Q: How can a small protein grip a surface that mixes greasy helical side chains with a strand's polar backbone, when polar groups must shed water to be buried? The target is a two-component system response regulator from Bacteroidota.

Its sequence is: MKHLPILIADDDEDDRFLIKAAFEECGSDIPLFFVQDGLELMQYLNNENAYTDASVYKQPSLILLDLNMPKKDGREIIQEMRANSNFKAIPIVVLSTSNAPSDIKTCYELGANSFITKPSSFEGLLEIIKNLQQFWFVTASLPQ

The starting minibinder is: MRVVKEESGWFSDSKEEFREMFKEFRNAADEALEEYGEIKRTFLSLVEDEDGILYYEFYVLVED

Folding the sequences together gives this model.
Amino acid sequence: MKHLPILIADDDEDDRFLIKAAFEECGSDIPLFFVQDGLELMQYLNNENAYTDASVYKQPSLILLDLNMPKKDGREIIQEMRANSNFKAIPIVVLSTSNAPSDIKTCYELGANSFITKPSSFEGLLEIIKNLQQFWFVTASLPQ
Amino acid sequence: MRVVKEESGWFSDSKEEFREMFKEFRNAADEALEEYGEIKRTFLSLVEDEDGILYYEFYVLVED
Repeated sequence: MKHLPILIADDDEDDRFLIKAAFEECGSDIPLFFVQDGLELMQYLNNENAYTDASVYKQPSLILLDLNMPKKDGREIIQEMRANSNFKAIPIVVLSTSNAPSDIKTCYELGANSFITKPSSFEGLLEIIKNLQQFWFVTASLPQ
Repeated sequence: MRVVKEESGWFSDSKEEFREMFKEFRNAADEALEEYGEIKRTFLSLVEDEDGILYYEFYVLVED
């Protein structure tokens, strides 16, 4: 079965590289797309600017979302997505350097599905990516 | 919406403990689905403190 893509929104080039490497290490064949900020993320979702070809830039089945991004930060993204009937069901996993209780609470209240602190090691990142795929793509007991 | 399953705990960074935590979260969701027939939302937080200890908390929510 062909998988819908995972969209990764993170402004840190090193983090995008490591996330890509973790998916490759898992042997994943899920298509990945990367955006560098919240404005680009919304352009992707709306099939605007560089993302007009909807046969290539399909609606993602999951978004990995950094909170602290330029132009439009991750909190704004969660709020906008949950208010839009076209995007409100897309699972959002926040992957952030923050461990602040206020950030966790805000993401929960805005409608994120997970808040995960970016691990300090590649091994930790690999385990997170592996288990997220098991949770969202193999186990069908959760809402879309 | 209301919370019908809630779990929290902590672990040190190991492959086995990551898998067990995600398994518990999945099991809680499956139990809620069986008991209530529908799940409206889940939430998982996983954070690391300054000593490297991982703290988790998850919720499973159903419609009121």

A: In general, by matching nonpolar shapes and giving buried polar groups hydrogen-bond partners. The structures here come from modelling, and each effect on binding is predicted from them rather than measured. Every mutant is compared with the parent, the best design so far. The binder has 64 residues, so higher numbers always belong to the target.

Q: Would you class I39M/L46W as affinity-enhancing, affinity-reducing or neutral?

A: Strongly affinity-reducing, by prediction. In the parent, loop residue Ile39 rests against target Pro143, while Leu46, on the binder's second strand, touches Ile116 and forms backbone hydrogen bonds with Phe115 and Thr117. The mutant has no reliable bound structure. Tryptophan may be too bulky for the paired strands, though the methionine could also contribute.

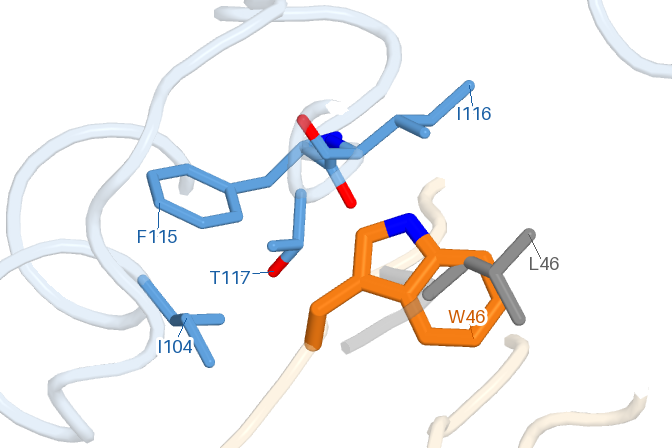
L46W overlaid on the parent's pose near target Phe115, Ile116 and Thr117, with the old side chain gray, the new one orange and target residues blue. Here and below, any dashes link polar atoms that lie close in one sampled model; the description keeps to bonds found in a majority of the models.

Q: What consequence does R41G/F43V have for binding?

A: Predicted binding becomes much weaker. On the second strand, Arg41 hydrogen-bonds to the backbone of target Tyr108 and Ala112, and Phe43 nestles among Ile104, Tyr108, Ala112, Asn113 and Ser114. The mutant cannot be placed with confidence. Glycine has no side chain to donate those bonds and valine fills less space, so either loss could matter.

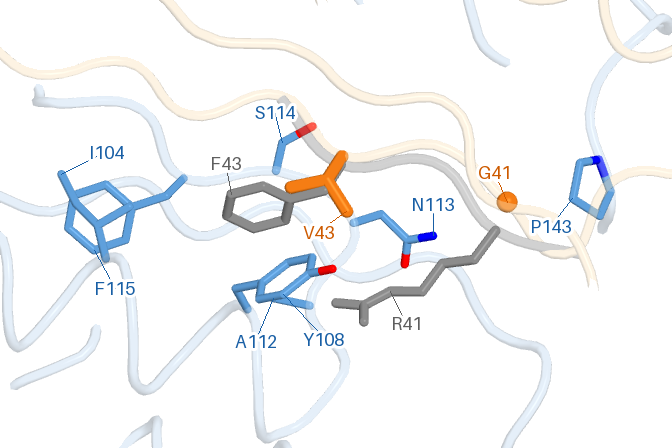
R41G/F43V overlaid on the parent's pose near target Ile104, Tyr108 and Ala112.

Q: Is F43L/L61H a gain-of-affinity change?

A: No, it is predicted to reduce affinity sharply. Phe43 has broad contact with the target, whereas Leu61, on the third strand, only grazes Tyr108. No convincing complex emerges. Leucine may be a poor substitute for a flat ring, but its effect cannot be separated from that of the more polar histidine.

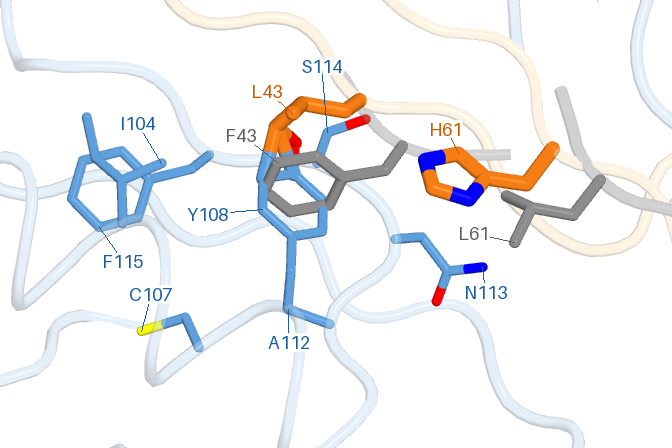
F43L/L61H with target Ile104, Cys107 and Tyr108.

Q: Is K15S likely to make the binder stickier?

A: Yes, it is predicted to be far stickier, and this mutant becomes the parent. Lys15, on the first helix, lies against target Glu127, and serine forms a hydrogen bond to it. A short hydroxyl side chain may meet that carboxylate at less cost in flexibility than lysine. Elsewhere, binder Arg19 no longer sits close to the like-charged target Lys130, which may also help, although binder Ala29 loses contact with Leu142.

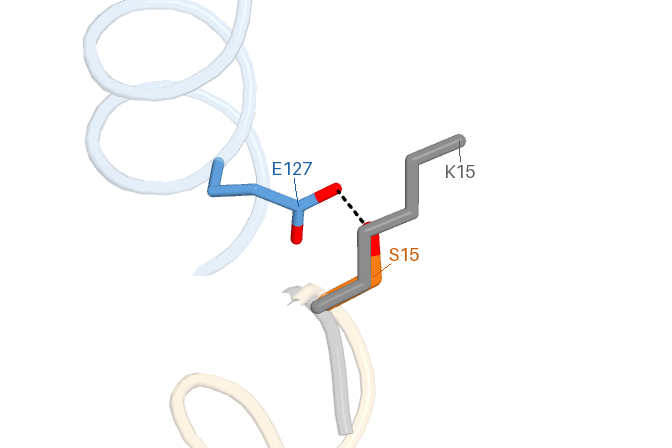
K15S beside target Glu127.

Q: Assess whether F22Y/R41G damages binding.

A: It does; predicted binding suffers badly. Helix residue Phe22 lies against target Asn131 and Leu132, and Arg41 bonds to the target's backbone. Adding a hydroxyl to the former and removing the latter's side chain leaves no dependable binding mode, and this pair cannot apportion the blame.

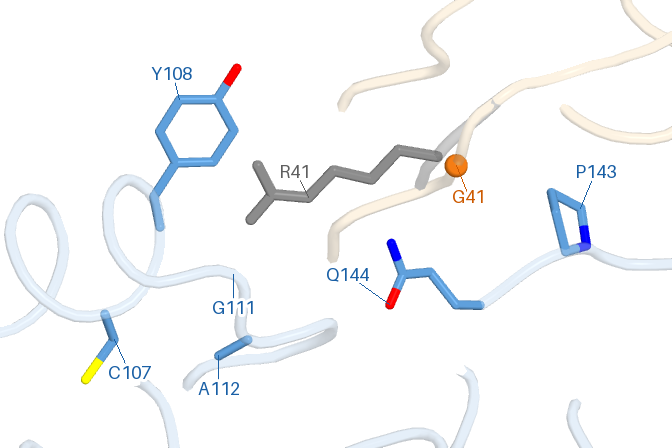
R41G overlaid on the parent's pose near target Tyr108, Gly111 and Ala112.

Q: If F25D/R26M were made, would binding suffer?

A: Yes, it is expected to suffer greatly. Both helix residues touch target Phe135 in the parent, and Arg26 also contacts and hydrogen-bonds to Thr139. The mutant's placement is uncertain. Aspartate would bring charge to an aromatic contact, while methionine lacks arginine's hydrogen-bond donors.

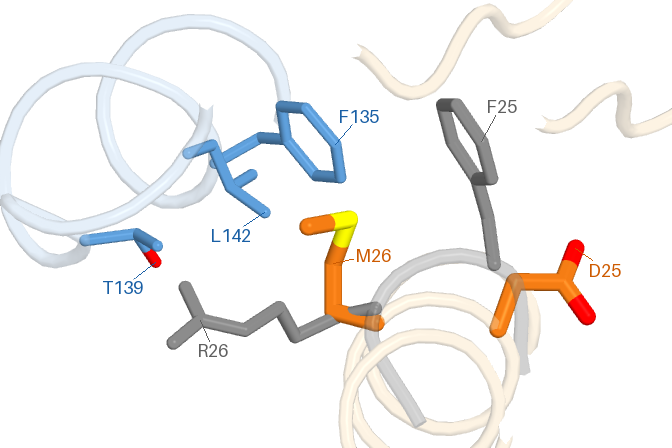
F25D/R26M overlaid on the parent's pose near target Phe135, Thr139 and Leu142.

Q: How would you classify F25D alone?

A: As strongly affinity-reducing in the predictions. Even with Arg26 present, no credible complex forms, so the aspartate suffices for a large loss. Presumably a small carboxylate, which prefers water, cannot replace the ring lying against target Phe135.

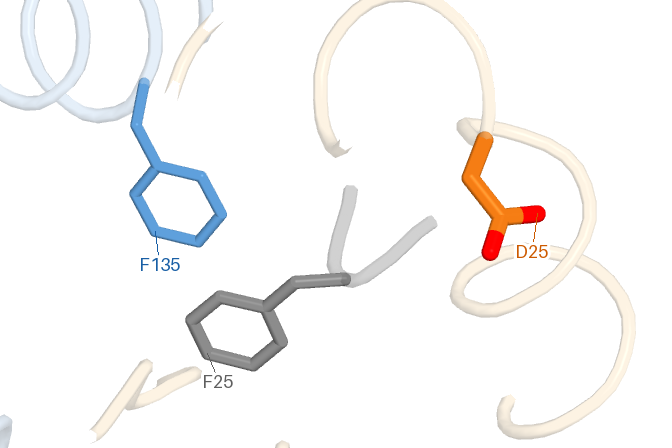
F25D overlaid on the parent's pose beside target Phe135.

Q: What does F22Y by itself do to binding?

A: Modelled binding becomes much weaker, although Arg41 is intact. The parent's ring meets target Asn131 and Leu132, but the mutant has no trustworthy fit. Tyrosine differs only by a hydroxyl, which suggests that this spot lacks either room or a hydrogen-bond partner for it.

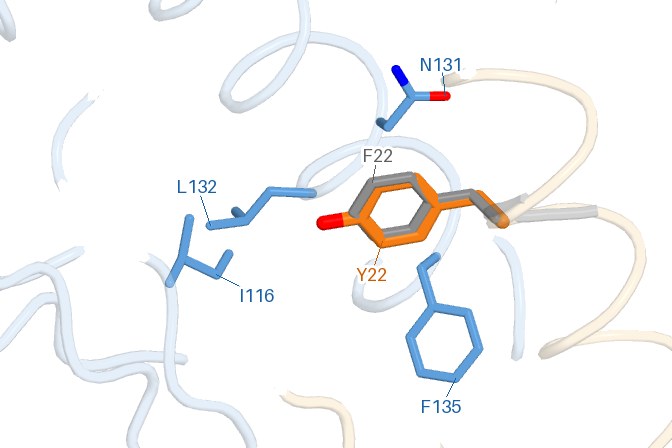
F22Y among target Ile116, Asn131, Leu132 and Phe135.

Q: Is Y59E a gain-of-affinity substitution?

A: No, computed affinity falls steeply. Tyr59, on the third strand, leans on target Tyr108. Glutamate keeps that contact and adds a hydrogen bond, while binder Arg26 loses its packing against Thr139. These contacts do not readily explain so large a drop; perhaps the new bond cannot repay losing a ring and partly burying a charge.

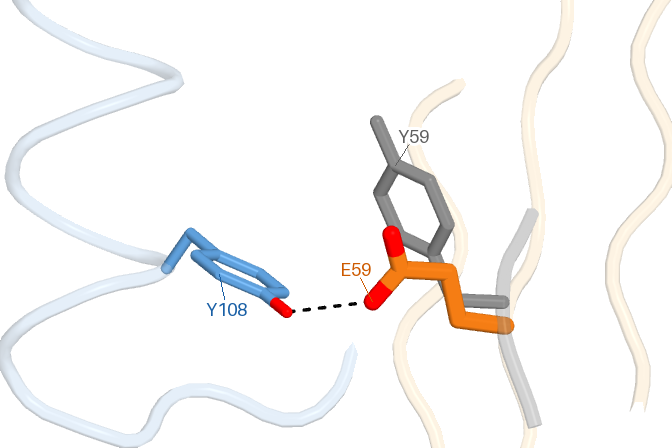
Y59E beside target Tyr108.

Q: Would F18A make the binder stickier?

A: No, it is expected to be far less sticky. Helix residue Phe18 covers target Glu127 and Ile128, whereas alanine makes no lasting contact, probably because a methyl group cannot reach. Binder Glu48 also loses a hydrogen bond to target Ser120.

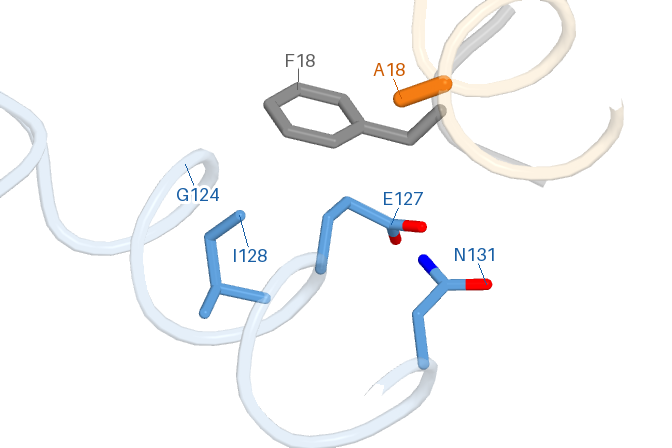
F18A with target Gly124, Glu127, Ile128 and Asn131.

Q: Assess whether F25Y/L54F damages binding.

A: It doesn't; predicted binding improves, and both mutations join K15S in the parent. Tyr25 preserves the aromatic contact with target Phe135. On the third strand, Leu54 has no persistent target contact, and its replacement just brushes Pro119. Binder Val47 also trades contact with Phe115 for Thr117. These modest shifts do not clearly explain the gain, and neither mutation can take sole credit.

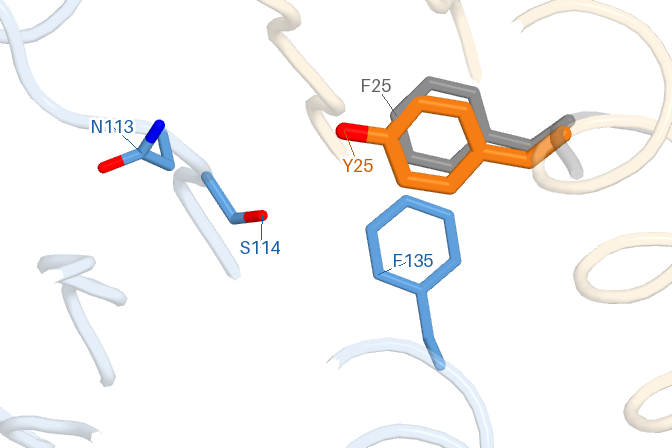
F25Y with target Asn113, Ser114 and Phe135.

Q: If F43N were made, would binding suffer?

A: Yes, severely, according to the prediction. Phe43 spans the target from Ile104 and Tyr108 on a helix to Ser114 on a strand, and with asparagine no reliable arrangement appears. This mutation isolates the position, suggesting that a small polar amide cannot stand in for the broad nonpolar ring.

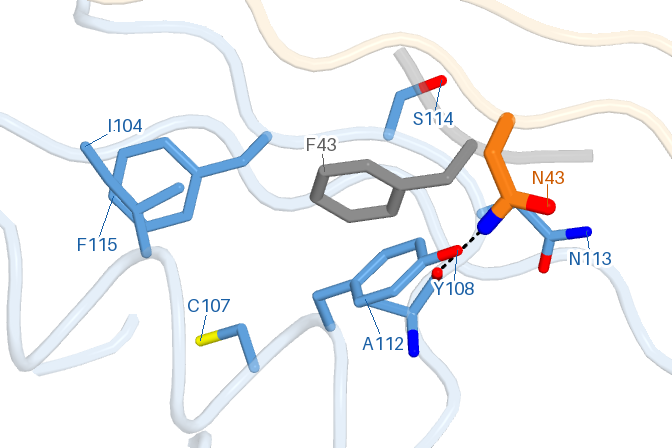
F43N among target Ile104, Tyr108, Ala112 and Ser114.

Q: Is L44T/L46V affinity-enhancing, affinity-reducing or neutral?

A: Strongly affinity-reducing, as modelled. The parent's Leu44 pairs its backbone with target Asn113 and Phe115. Leu46 continues the pairing with Phe115 and Thr117 and touches Ile116 and Ile128. The mutant's binding mode is unresolved. Threonine and valine generally suit strands, so the trouble may lie in their shorter reach or their branching next to the backbone.

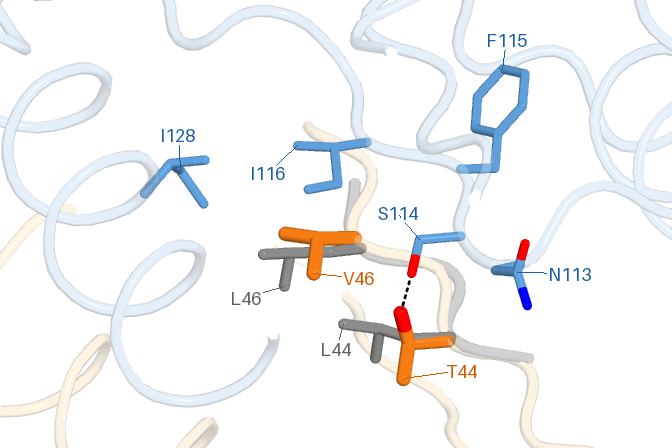
L44T/L46V with target Asn113, Phe115, Ile116 and Ile128.

Q: What consequence does T42W have?

A: Predicted binding becomes much weaker. Thr42, on the second strand, lightly touches target Ala112, Asn113 and Trp136, while tryptophan only skims Asn113. Binder Phe43 gains contact with Phe115, and Val47 loses Thr117. The bulky ring may disturb how the strand sits, but the contacts leave the size of the loss unexplained.

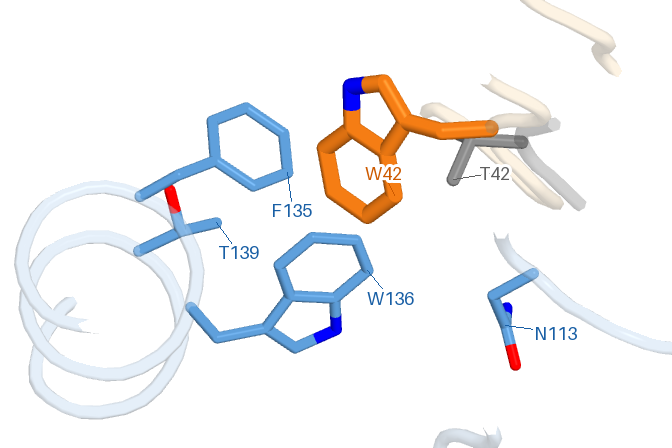
T42W near target Asn113, Phe135, Trp136 and Thr139.

Q: Does F22Y/R41L bring a gain in affinity?

A: No, computed affinity drops greatly. With no convincing complex, the fate of the Phe22 contacts with target Asn131 and Leu132 is unknown. Leucine cannot reproduce Arg41's side-chain bonds to Tyr108 and Ala112, but F22Y is already harmful alone, so leucine's share is unclear.

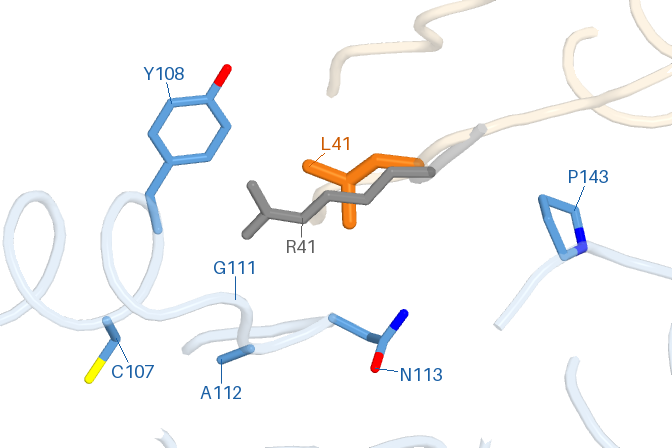
R41L overlaid on the parent's pose near target Tyr108, Gly111 and Ala112.

Q: Is R26D/E48Y likely to make the binder stickier?

A: No, far less sticky is the prediction. Arg26 lies along target Phe135 and Thr139, and Glu48, on the second strand, hydrogen-bonds to the backbone and side chain of Ser120. The mutant cannot be positioned reliably. Aspartate shortens the first side chain and reverses its charge, while tyrosine replaces a carboxylate with a bulky ring; either could be responsible.

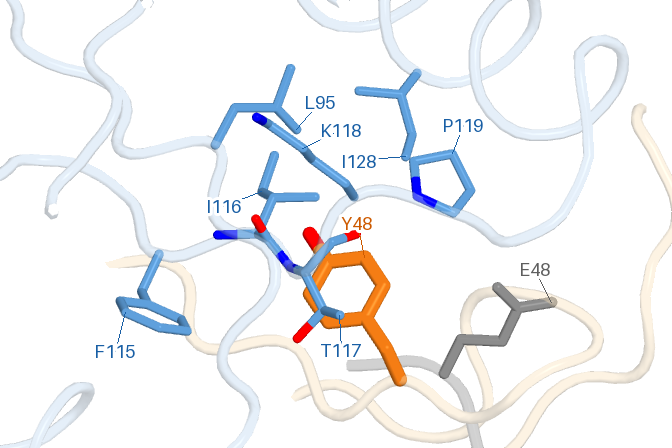
E48Y overlaid on the parent's pose near target Thr117, Lys118 and Pro119.

Q: Assess whether R26N/R41M damages binding.

A: It does; modelled binding suffers heavily, and the bound arrangement is uncertain. Asparagine may be too short to follow Arg26 along target Phe135 and Thr139. Methionine might mimic Arg41's contact with Tyr108 and Gly111, but cannot donate its hydrogen bonds. The two effects remain entangled.

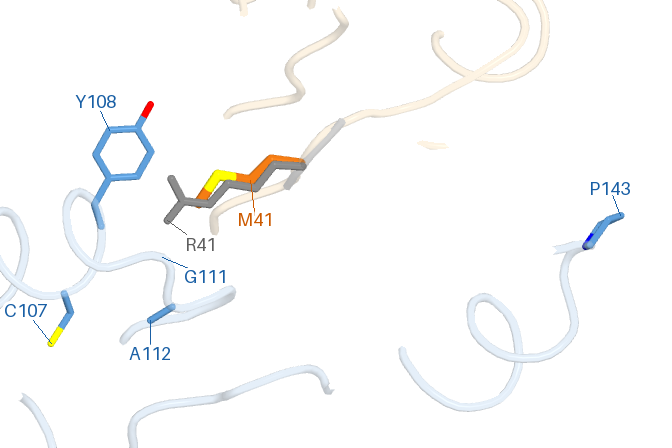
R41M with target Tyr108, Gly111, Ala112 and Pro143.

Q: If F43R/L46I were made, would binding suffer?

A: Yes, a large loss is predicted, with no dependable complex. Arginine would put charge where Phe43 meets target Ile104 and Tyr108, and isoleucine moves the branch point of the side chain facing Ile116 and Ile128. Either could spoil the fit, and the parent stays unchanged.

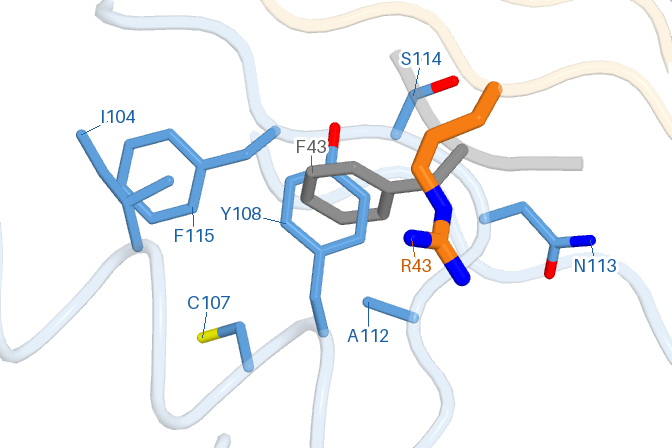
F43R among target Ile104, Tyr108, Ala112 and Ser114.

Q: Which design ranks best overall?

A: K15S/F25Y/L54F, which has a confidently modelled interface and is predicted to bind far better than the start.

Its sequence is: MRVVKEESGWFSDSSEEFREMFKEYRNAADEALEEYGEIKRTFLSLVEDEDGIFYYEFYVLVED

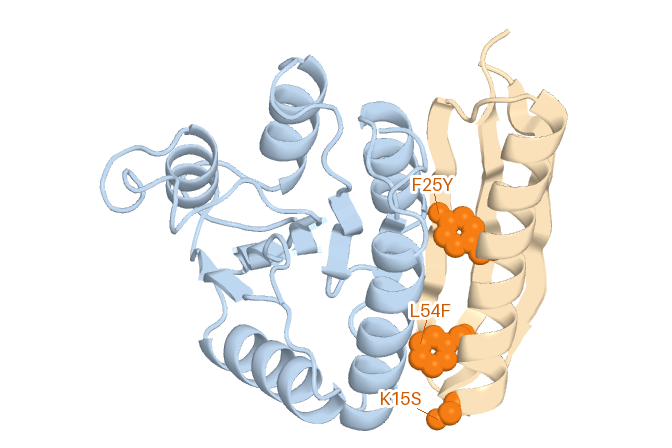
The whole final complex, with the target pale blue, the binder pale orange and the side chains of K15S/F25Y/L54F as orange spheres.

Q: What does this target want from a binder?

A: The predictions favor a strand that pairs with the target's backbone between Asn113 and Thr117, using leucines at binder positions 44 and 46. Around that pairing, the best design has a broad nonpolar ring at 43, an aromatic side chain at 59 against Tyr108, an arginine at 41 donating bonds to the target's backbone, and a glutamate at 48 bonding to Ser120.

On the binder's helix, they favor a small hydrogen-bonding serine at 15 facing Glu127, phenylalanines at 18 and 22, an aromatic ring at 25 against Phe135, and a long arginine at 26. The preferences at 26, 41, 44, 46 and 48 are less certain because those positions change only in double mutants, and Tyr25 and Phe54 are favored only as a pair.

The predictions argue against shrinking Phe18, adding a hydroxyl to Phe22, placing acids at 25 or 59, putting tryptophan at 42, or exchanging the ring at 43 for a small polar group.